The target is an esterase from Enterobacteriaceae, or possibly one domain of it, and the binder is an antibody Fv. Residues are numbered sequentially along each chain.

Target: MWDSVGKIDNKTWFVAHSLGCVTILRLLAQLTVNEMPAGIILVSGFNETLPIWRQHGLSEMDTFIYPPLEMGQIVNGVKHRYVIGSLNDTIVPTELTLKLSQQLNAPFYALPDSGHFLGDDGINELPLVLQLLI

Starting design: VH: EVQLLESGPELVRLGASVKVSCKASGYIFLLFAIYWVKQSHGKSLEWIGYILPVADFTSYNQKFKGKATLTVDKSSSTAFMHLNSLTSEDSAVYYCARNRNIDFLFIELAYWGQGTSVTVSS VL: DIVMTQAAPSVPVTPGESVSISCRSSKSLVFADGNNLLYWFLQRPGQSPQLLIYRASNRYSGVPDRFSGSGSGTAFTLRISKVEAEDVGVYYCMQSYQLPATFGGGTKLDVK

Structure prediction before any mutation:
């Protein structure tokens, strides 16, 4: 744990997508204030059960999501927090990504037709992400 | 670069237990799920389960519930698979693997250990 | 569980020729976003499996462009153009549409 965490500093940025957003947030919740990254950009994120999990044998993901993650250390420790969603996301309903942005007290950027951002490199081709890193 | 180094070959007795290790390097261990895959002699691959280190979150193929237990040691970036009550059917090569992306919703096994041969003898 | 079937246990091929390896699933693998959650691996003799194709048609990093994947729903094909001697091994398909993830029985490529 400590060796992996020791590579995060106040110049580090995380860009995460979908379930990876929860994974990053769970890591950050274990960090002290001095270990926090400079920023996070969360694309199609959520912090609750997804409707499609039962279709794919993923109902046990509920034990990963609950109890709900407490965001206080992240909100206080990570200066730049951005959440991006798509209005036509068929995997993560947009209202769940909006709720995540509210839990993080973060600006929410809603794009009209980006789906779940799952092209070959999805979020790597998203100009908004590049703009936010500048 | 991402590397997964598994423990060496095991020769064990019927009814005993074995613990296979998978030492990870080259990435942030806490953020990526470690998957375990069984390959019986001369045949195909079977998914056993995975563990996400940051949350100690596990998911098992029902076939291996009760047979396999997945754990991690976060301080040494090492994943473990414990197999109990060994029978001849457990003789196989066991691989650890890491997902392509942090998003472990899709199983996309891009990085593999070298495999650990487990031989169960009477 | 979703059953993955590779009907041919082996396929003979001469270096320089093209070959196709088939895989069928017992259920459609089309995810809600239109992606087919189907994967191809190569296991060379004495080696670990290596990822070739993810989501039916995307070549993994470092995989030569003579490898291509196609298909949708329940029927998938791995094509190898201009087969080389190093392509010898067993090819497996895998689905991640539904847990537990399951593999096909494998197709051995007999080069020469």
């Amino acid at each position: 744990m400590w060796d992996s965490v020791g590579k995060i500093d106040n110049k580090t940025w995380f860009v995460a997508h979908s379930l990876g957003c929860v994974t990053i947030l769970r890591l950050l919740a274990q960090l002290t204030v001095n270990e926090m990254p400079a920023g996070i950009i969360l694309v199609s994120g959520f912090n609750e059960t997804l409707p499609i999990w039962r279709q794919h044998g993923l109902s046990e993901m509920d034990t990963f999501i609950y109890p709900p993650l407490e965001m206080g250390q992240i909100v206080n420790g990570v200066k730049h927090r951005y959440v991006i969603g798509s209005l036509n996301d068929t995997i993560v309903p947009t209202e769940l990504t909006l709720k995540l942005s509210q839990q993080l007290n973060a600006p929410f950027y809603a794009l009209p037709d980006s789906g779940h951002f799952l092209g070959d490199d999805g979020i790597n081709e998203l100009p908004l992400v590049l703009q936010l890193l500048i | 670069e991402v590397q997964l180094l598994e423990s060496g070959p095991e020769l064990v007795r019927l009814g005993a237990s074995v613990k296979v290790s998978c030492k990870a390097s080259g990435y942030i261990f806490l953020l990526f799920a470690i998957y375990w895959v069984k390959q019986s002699h001369g045949k195909s691959l079977e998914w056993i389960g995975y563990i996400l280190p940051v949350a100690d979150f596990t998911s098992y193929n029902q076939k291996f519930k009760g047979k396999a237990t997945l754990t991690v040691d976060k301080s040494s970036s090492t994943a473990f698979m414990h197999l109990n009550s060994l029978t001849s059917e457990d003789s196989a090569v066991y691989y650890c693997a890491r997902n392509r992306n942090i998003d472990f919703l899709f199983i996309e096994l891009a990085y593999w250990g070298q495999g650990t041969s487990v031989t169960v003898s009477s | 569980d979703i059953v993955m079937t590779q009907a041919a246990p082996s396929v003979p091929v001469t270096p320089g020729e093209s070959v196709s390896i088939s895989c069928r699933s017992s259920k459609s693998l089309v995810f809600a976003d239109g992606n087919n959650l189907l994967y191809w691996f190569l296991q060379r003799p004495g080696q670990s499996p290596q990822l070739l194709i993810y989501r039916a048609s995307n070549r993994y990093s470092g995989v030569p462009d003579r490898f291509s994947g196609s298909g949708s729903g329940t029927a998938f094909t791995l094509r190898i153009s201009k087969v080389e001697a190093e392509d010898v091994g067993v090819y497996y398909c895998m689905q991640s549409y539904q847990l537990p993830a399951t593999f096909g029985g494998g197709t051995k490529l007999d080069v020469k």

The site combined a hydrophobic helical surface, including target L19, L27, M61 and F64, with polar residues such as H56, E60, D120 and D121. Every structure and every effect on binding described here was computed rather than measured. Each variant was built on and compared with the template, the best design up to that point.

## Variant 1

VH F104Y with VL F31L gave a large predicted loss. No reliable binding arrangement emerged. In the template, VH F104 in CDR-H3 had packed against target L19, M61 and F64, and VL F31 in CDR-L1 against target I52, H56 and I91. Burying a hydroxyl at the first patch or removing a ring from the second could each have been costly.

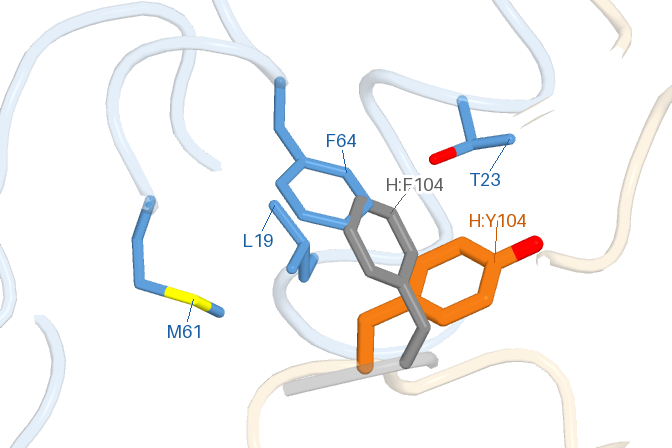
VH F104Y beside target L19, T23, M61 and F64, with the old side chain gray, the new one orange and target residues blue. The close-ups each come from a single predicted structure, whose polar contacts are dashed; only those that persist from model to model count as bonds in the text.

## Variant 2

Pairing VH L30K with VH A55M left the modelled interaction essentially unchanged. In CDR-H1, lysine kept leucine's contact with target L27 and added a hydrogen bond to Q30. In CDR-H2, methionine kept alanine's contact with target F64 and also reached R26. Both flexible chains seemed to fit, but without net benefit, and neither was kept.

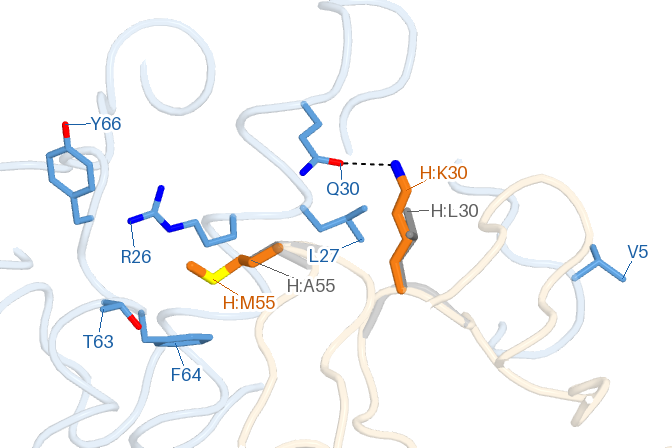
VH L30K and A55M near target R26, L27, Q30 and F64.

## Variant 3

With VH L52F and VH F104Y, the modelled interaction became much weaker. The complex could not be modelled with confidence. VH L52 had rested on target T23 and F64, where a ring might have crowded its neighbours. A second setback involving VH F104Y cast suspicion on the hydroxyl without isolating it.

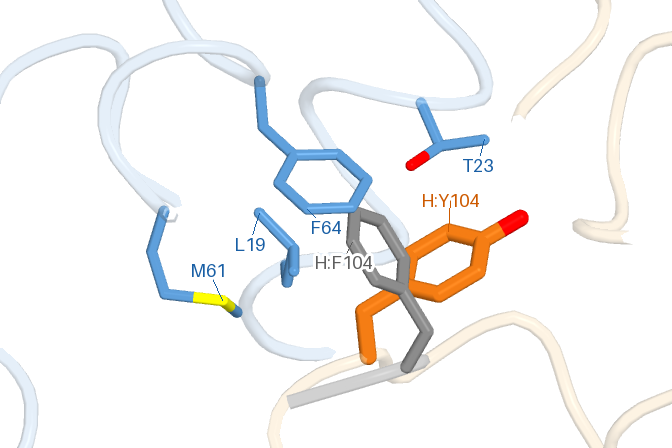
VH F104Y with target L19, T23, M61 and F64.

## Variant 4

VH Y50K and VL F31V together produced a large predicted loss. No dependable structure resulted. VH Y50 had only grazed target M61, though lysine would bring a charge near that nonpolar residue. Valine, like leucine earlier, may have been too small to replace the VL F31 ring across target I52, H56 and I91.

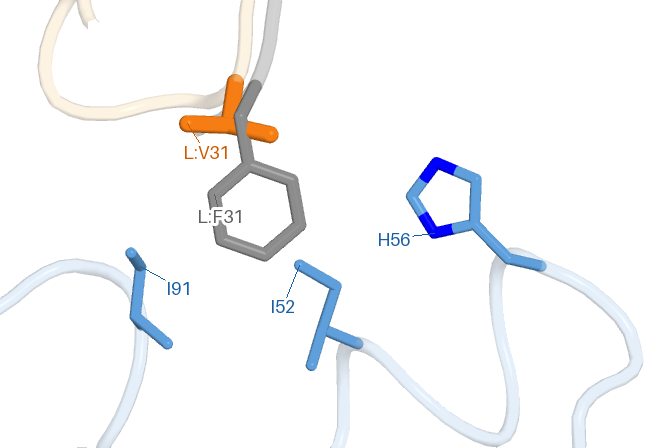
VL F31V with target I52, H56 and I91.

## Variant 5

Combining VH F32Y with VL D33N strengthened the modelled interaction, and this variant became the template. VH 32 had no consistent target contact before or after. VL D33 had lain against target I91 and L118, whereas asparagine touched only I91. Removing a charge from these hydrophobic surroundings plausibly helped, although neither swap was tested alone. Elsewhere, VL Y54 gained a hydrogen bond to target D121, while VL A32 lost its backbone bond to target T90.

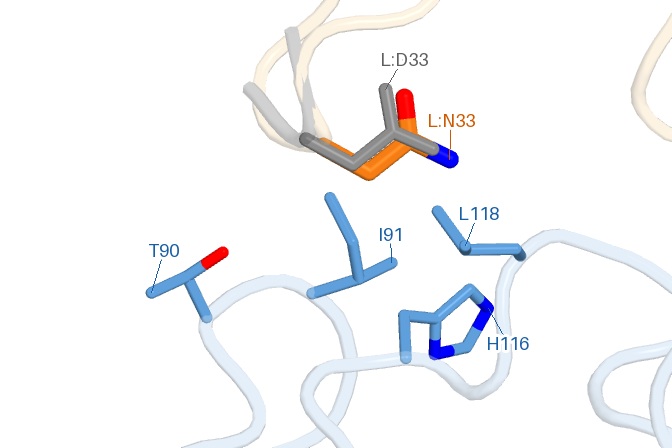
VL D33N near target T90, I91 and L118.

## Variant 6

VH N101S plus VH I107T brought a predicted gain, and both CDR-H3 swaps were carried forward. Serine kept asparagine's hydrogen bond to target D120 but shed its packing there, while VH 107 stayed out of regular contact. VH I102 gained a backbone hydrogen bond to target T23, suggesting that one or both smaller residues let the loop settle better.

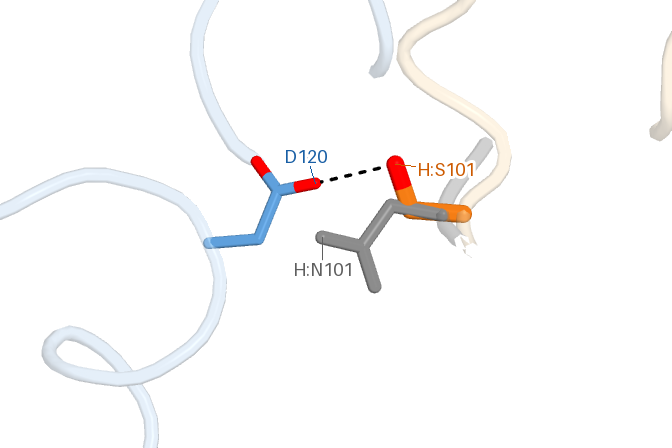
VH N101S beside target D120.

## Variant 7

VH V54P alone made the modelled interaction far weaker. Valine had packed against target R26 and L27, with its backbone hydrogen-bonded to Q30. Proline restricts the backbone and lacks an amide hydrogen, so it may have distorted this part of CDR-H2, though no trustworthy structure was available to confirm that.

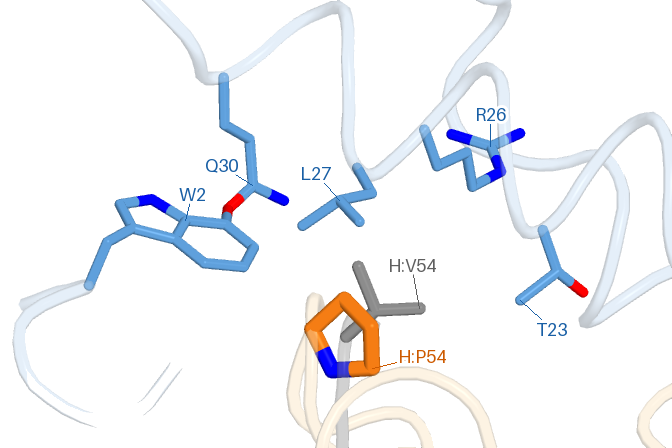
VH V54P near target R26, L27 and Q30.

## Variant 8

A variant carrying VH L52K and VH S101N showed a large predicted loss. Its position on the target was uncertain. VH S101 had bonded to target D120, but so had asparagine in earlier templates. The likelier culprit was therefore lysine, which put a charge where VH L52 had packed against target F64.

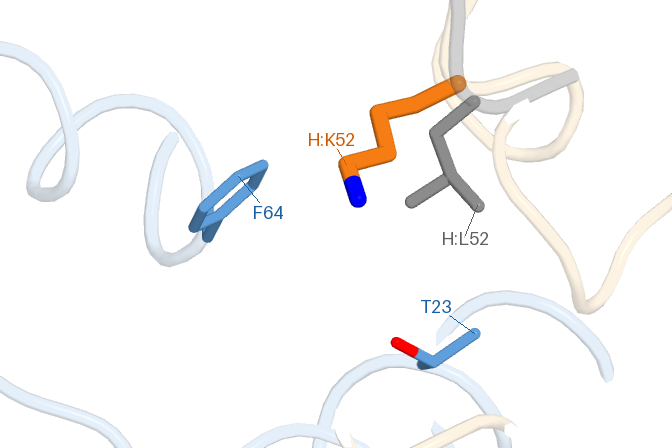
VH L52K with target T23 and F64.

## Variant 9

VL Y97D, in CDR-L3, made little difference to the modelled interaction. Tyrosine had packed against target H56, and aspartate hydrogen-bonded to it instead. One kind of contact apparently compensated for the other, and the template was retained.

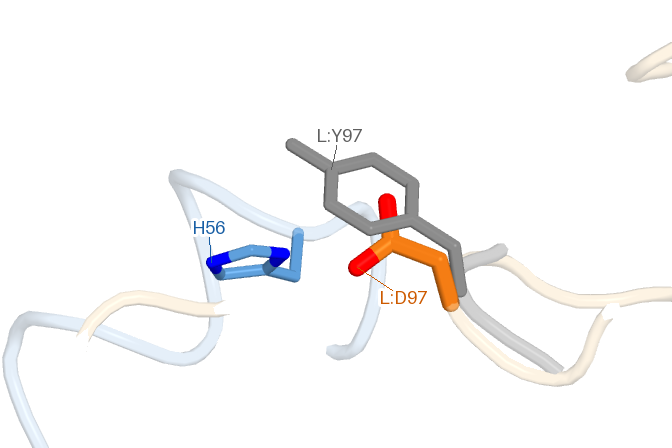
VL Y97D beside target H56.

## Variant 10

VH F106Y with VL Y97R yielded neither a clear predicted gain nor a loss. Neither ring at VH 106 held a lasting target contact. Arginine at VL 97 replaced packing on target H56 with a hydrogen bond, as aspartate had. Histidine can both donate and accept such bonds, which may explain the tolerance for either charge. The swaps were dropped.

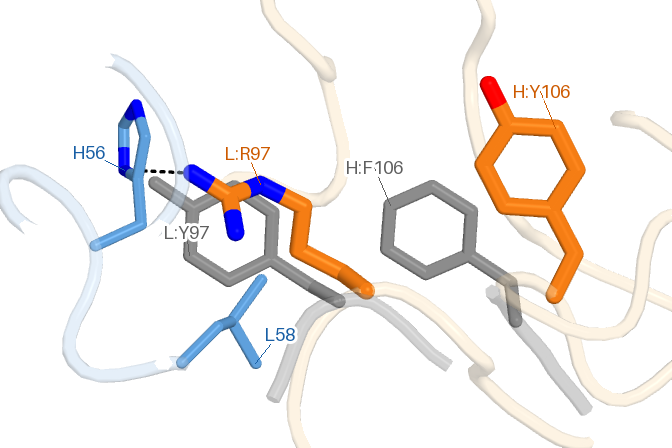
VL Y97R and VH F106Y with target H56 and L58.

## Variant 11

After the framework swap VL Y54R, the modelled interaction stayed about level. A salt bridge to target D121 replaced tyrosine's hydrogen bond and packing. The cost of stripping water from charged groups can offset their attraction, and may have done so here. Tyrosine remained in the template.

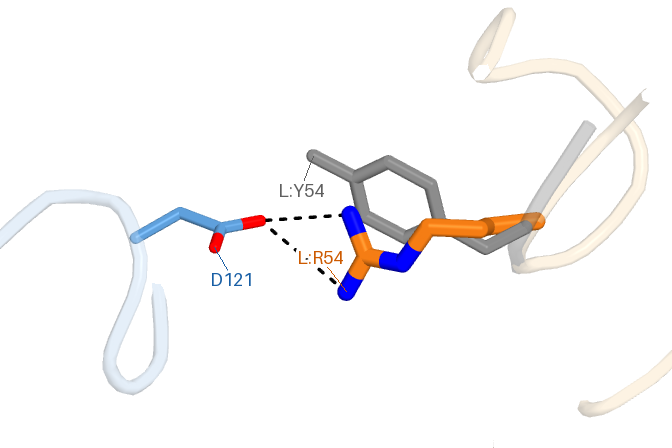
VL Y54R beside target D121.

## Variant 12

VH Y27R and VH F104I sharply weakened the modelled interaction. No convincing complex was obtained. VH Y27 had only brushed target S4 and K7, whereas VH F104 sat against target L19, M61 and F64. Isoleucine is hydrophobic but may not have filled the space of a flat ring; arginine near target K7 could also have contributed.

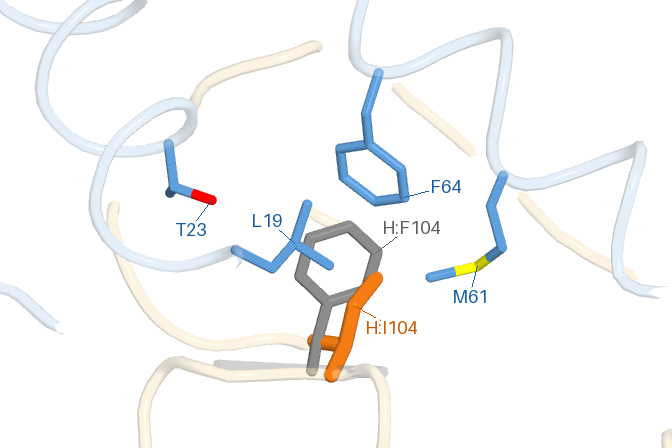
VH F104I with target L19, T23, M61 and F64.

## Variant 13

The single swap VH L105S gave a predicted gain and entered the template. Leucine had packed against target L19, L58 and M61, while serine merely skimmed L19. The contacts therefore did not explain the result. A smaller residue may have relieved crowding beside VH F104.

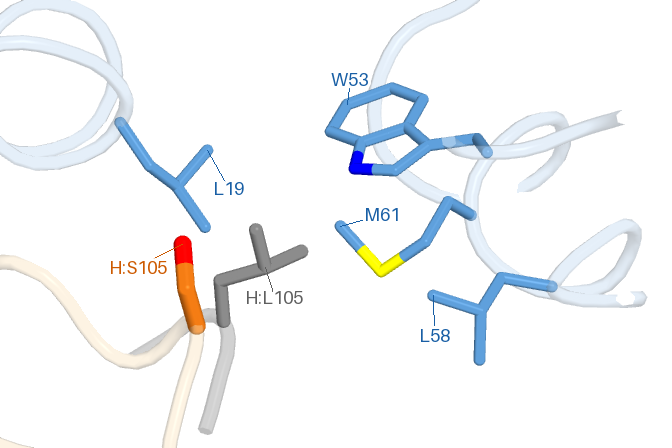
VH L105S near target L19, L58 and M61.

## Variant 14

With VH A55I, the modelled interaction grew much weaker. Isoleucine added target R26 to alanine's contact with F64, but VH F57 lost target E60 and M61, and VH I102 lost its backbone bond to target T23. Methionine had been tolerated here in an earlier pair, so branching close to the backbone, more than size, probably displaced the neighbours.

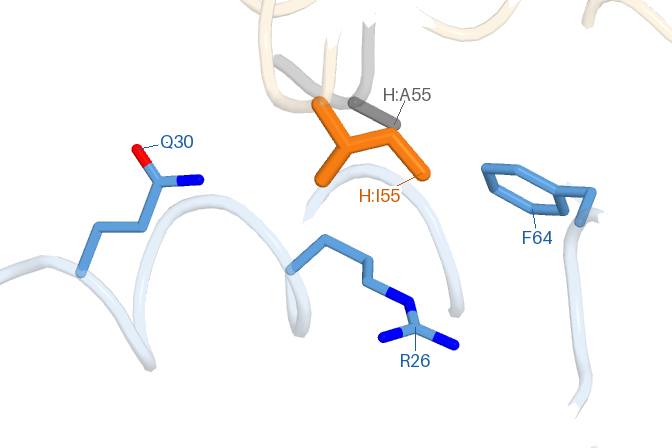
VH A55I with target R26, Q30 and F64.

## Variant 15

VH S59Y together with VL N33S led to a predicted loss. At VH 59, packing replaced a hydrogen bond to target E60. At VL 33, serine gave up target I91 and only just reached L118. The bond from VH S101 to target D120 also disappeared. New packing elsewhere seemingly did not make up for these losses, and either swap could have been responsible.

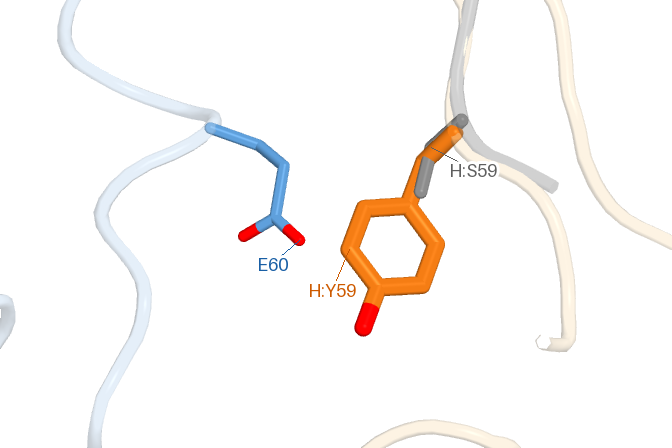
VH S59Y beside target E60.

## Variant 16

VH Y32F and VH S105L, both returns to starting residues, weakened the modelled interaction. VH 32 still had no stable contact. Leucine at VH 105 regained target L19, L58 and M61, while VH I102 lost its packing on target T23. This agreed with the earlier preference for serine and left the role of VH 32 unresolved.

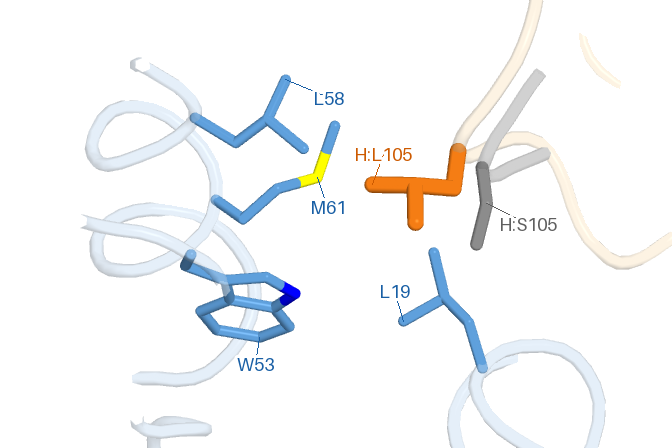
VH S105L near target L19, L58 and M61.

## Variant 17

For VH V54W with VH R98S, the result was a large predicted loss. The Fv found no well-defined placement. Tryptophan may have been too bulky for valine's place against target R26 and L27. VH R98 had made no persistent target contact, but its removal could have unsettled the base of CDR-H3.

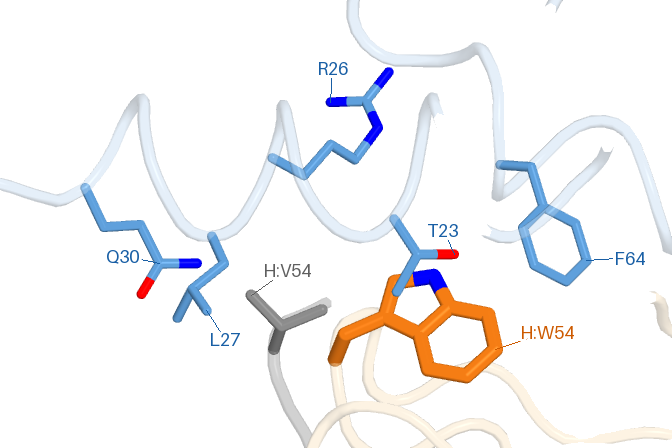
VH V54W near target R26, L27 and Q30.

## The final design

Variant 13 was the best overall, carrying VH F32Y, N101S, L105S and I107T and VL D33N. Its interface was modelled with confidence, and its predicted interaction was far stronger than that of the starting design.

Final design: VH: EVQLLESGPELVRLGASVKVSCKASGYIFLLYAIYWVKQSHGKSLEWIGYILPVADFTSYNQKFKGKATLTVDKSSSTAFMHLNSLTSEDSAVYYCARNRSIDFSFTELAYWGQGTSVTVSS VL: DIVMTQAAPSVPVTPGESVSISCRSSKSLVFANGNNLLYWFLQRPGQSPQLLIYRASNRYSGVPDRFSGSGSGTAFTLRISKVEAEDVGVYYCMQSYQLPATFGGGTKLDVK

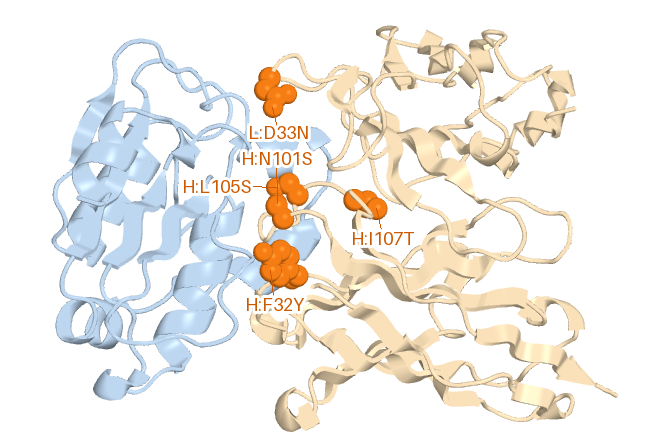
The final complex, with the target pale blue, the binder pale orange and side chains that differ from the start as orange spheres.

The predictions favored a hydrophobic centre, with VH F104, F57 and L52 around target F64, VH L31, V54 and I102 along the helix bearing target T23 and L27, and VH I28 against target V5, I8 and F14. VL F31 supplied a ring against target I52 and H56. Polar partners suited the target's acids: VH S59 for E60, VH S101 for D120, and VH R100 and VL Y54 for D121. Small residues were preferred at VH 55 and 105, and neutral asparagine appeared to suit VL 33, while VL 97 accepted a ring or either charge.

The clearest things to avoid were proline at VH 54, isoleucine at VH 55 and leucine at VH 105. Replacing VH L52, VH F104 or VL F31 always accompanied a large predicted loss, although only paired swaps were tried. On this target, the predictions favored preserving the fit of these hydrophobic residues over adding contacts with larger side chains.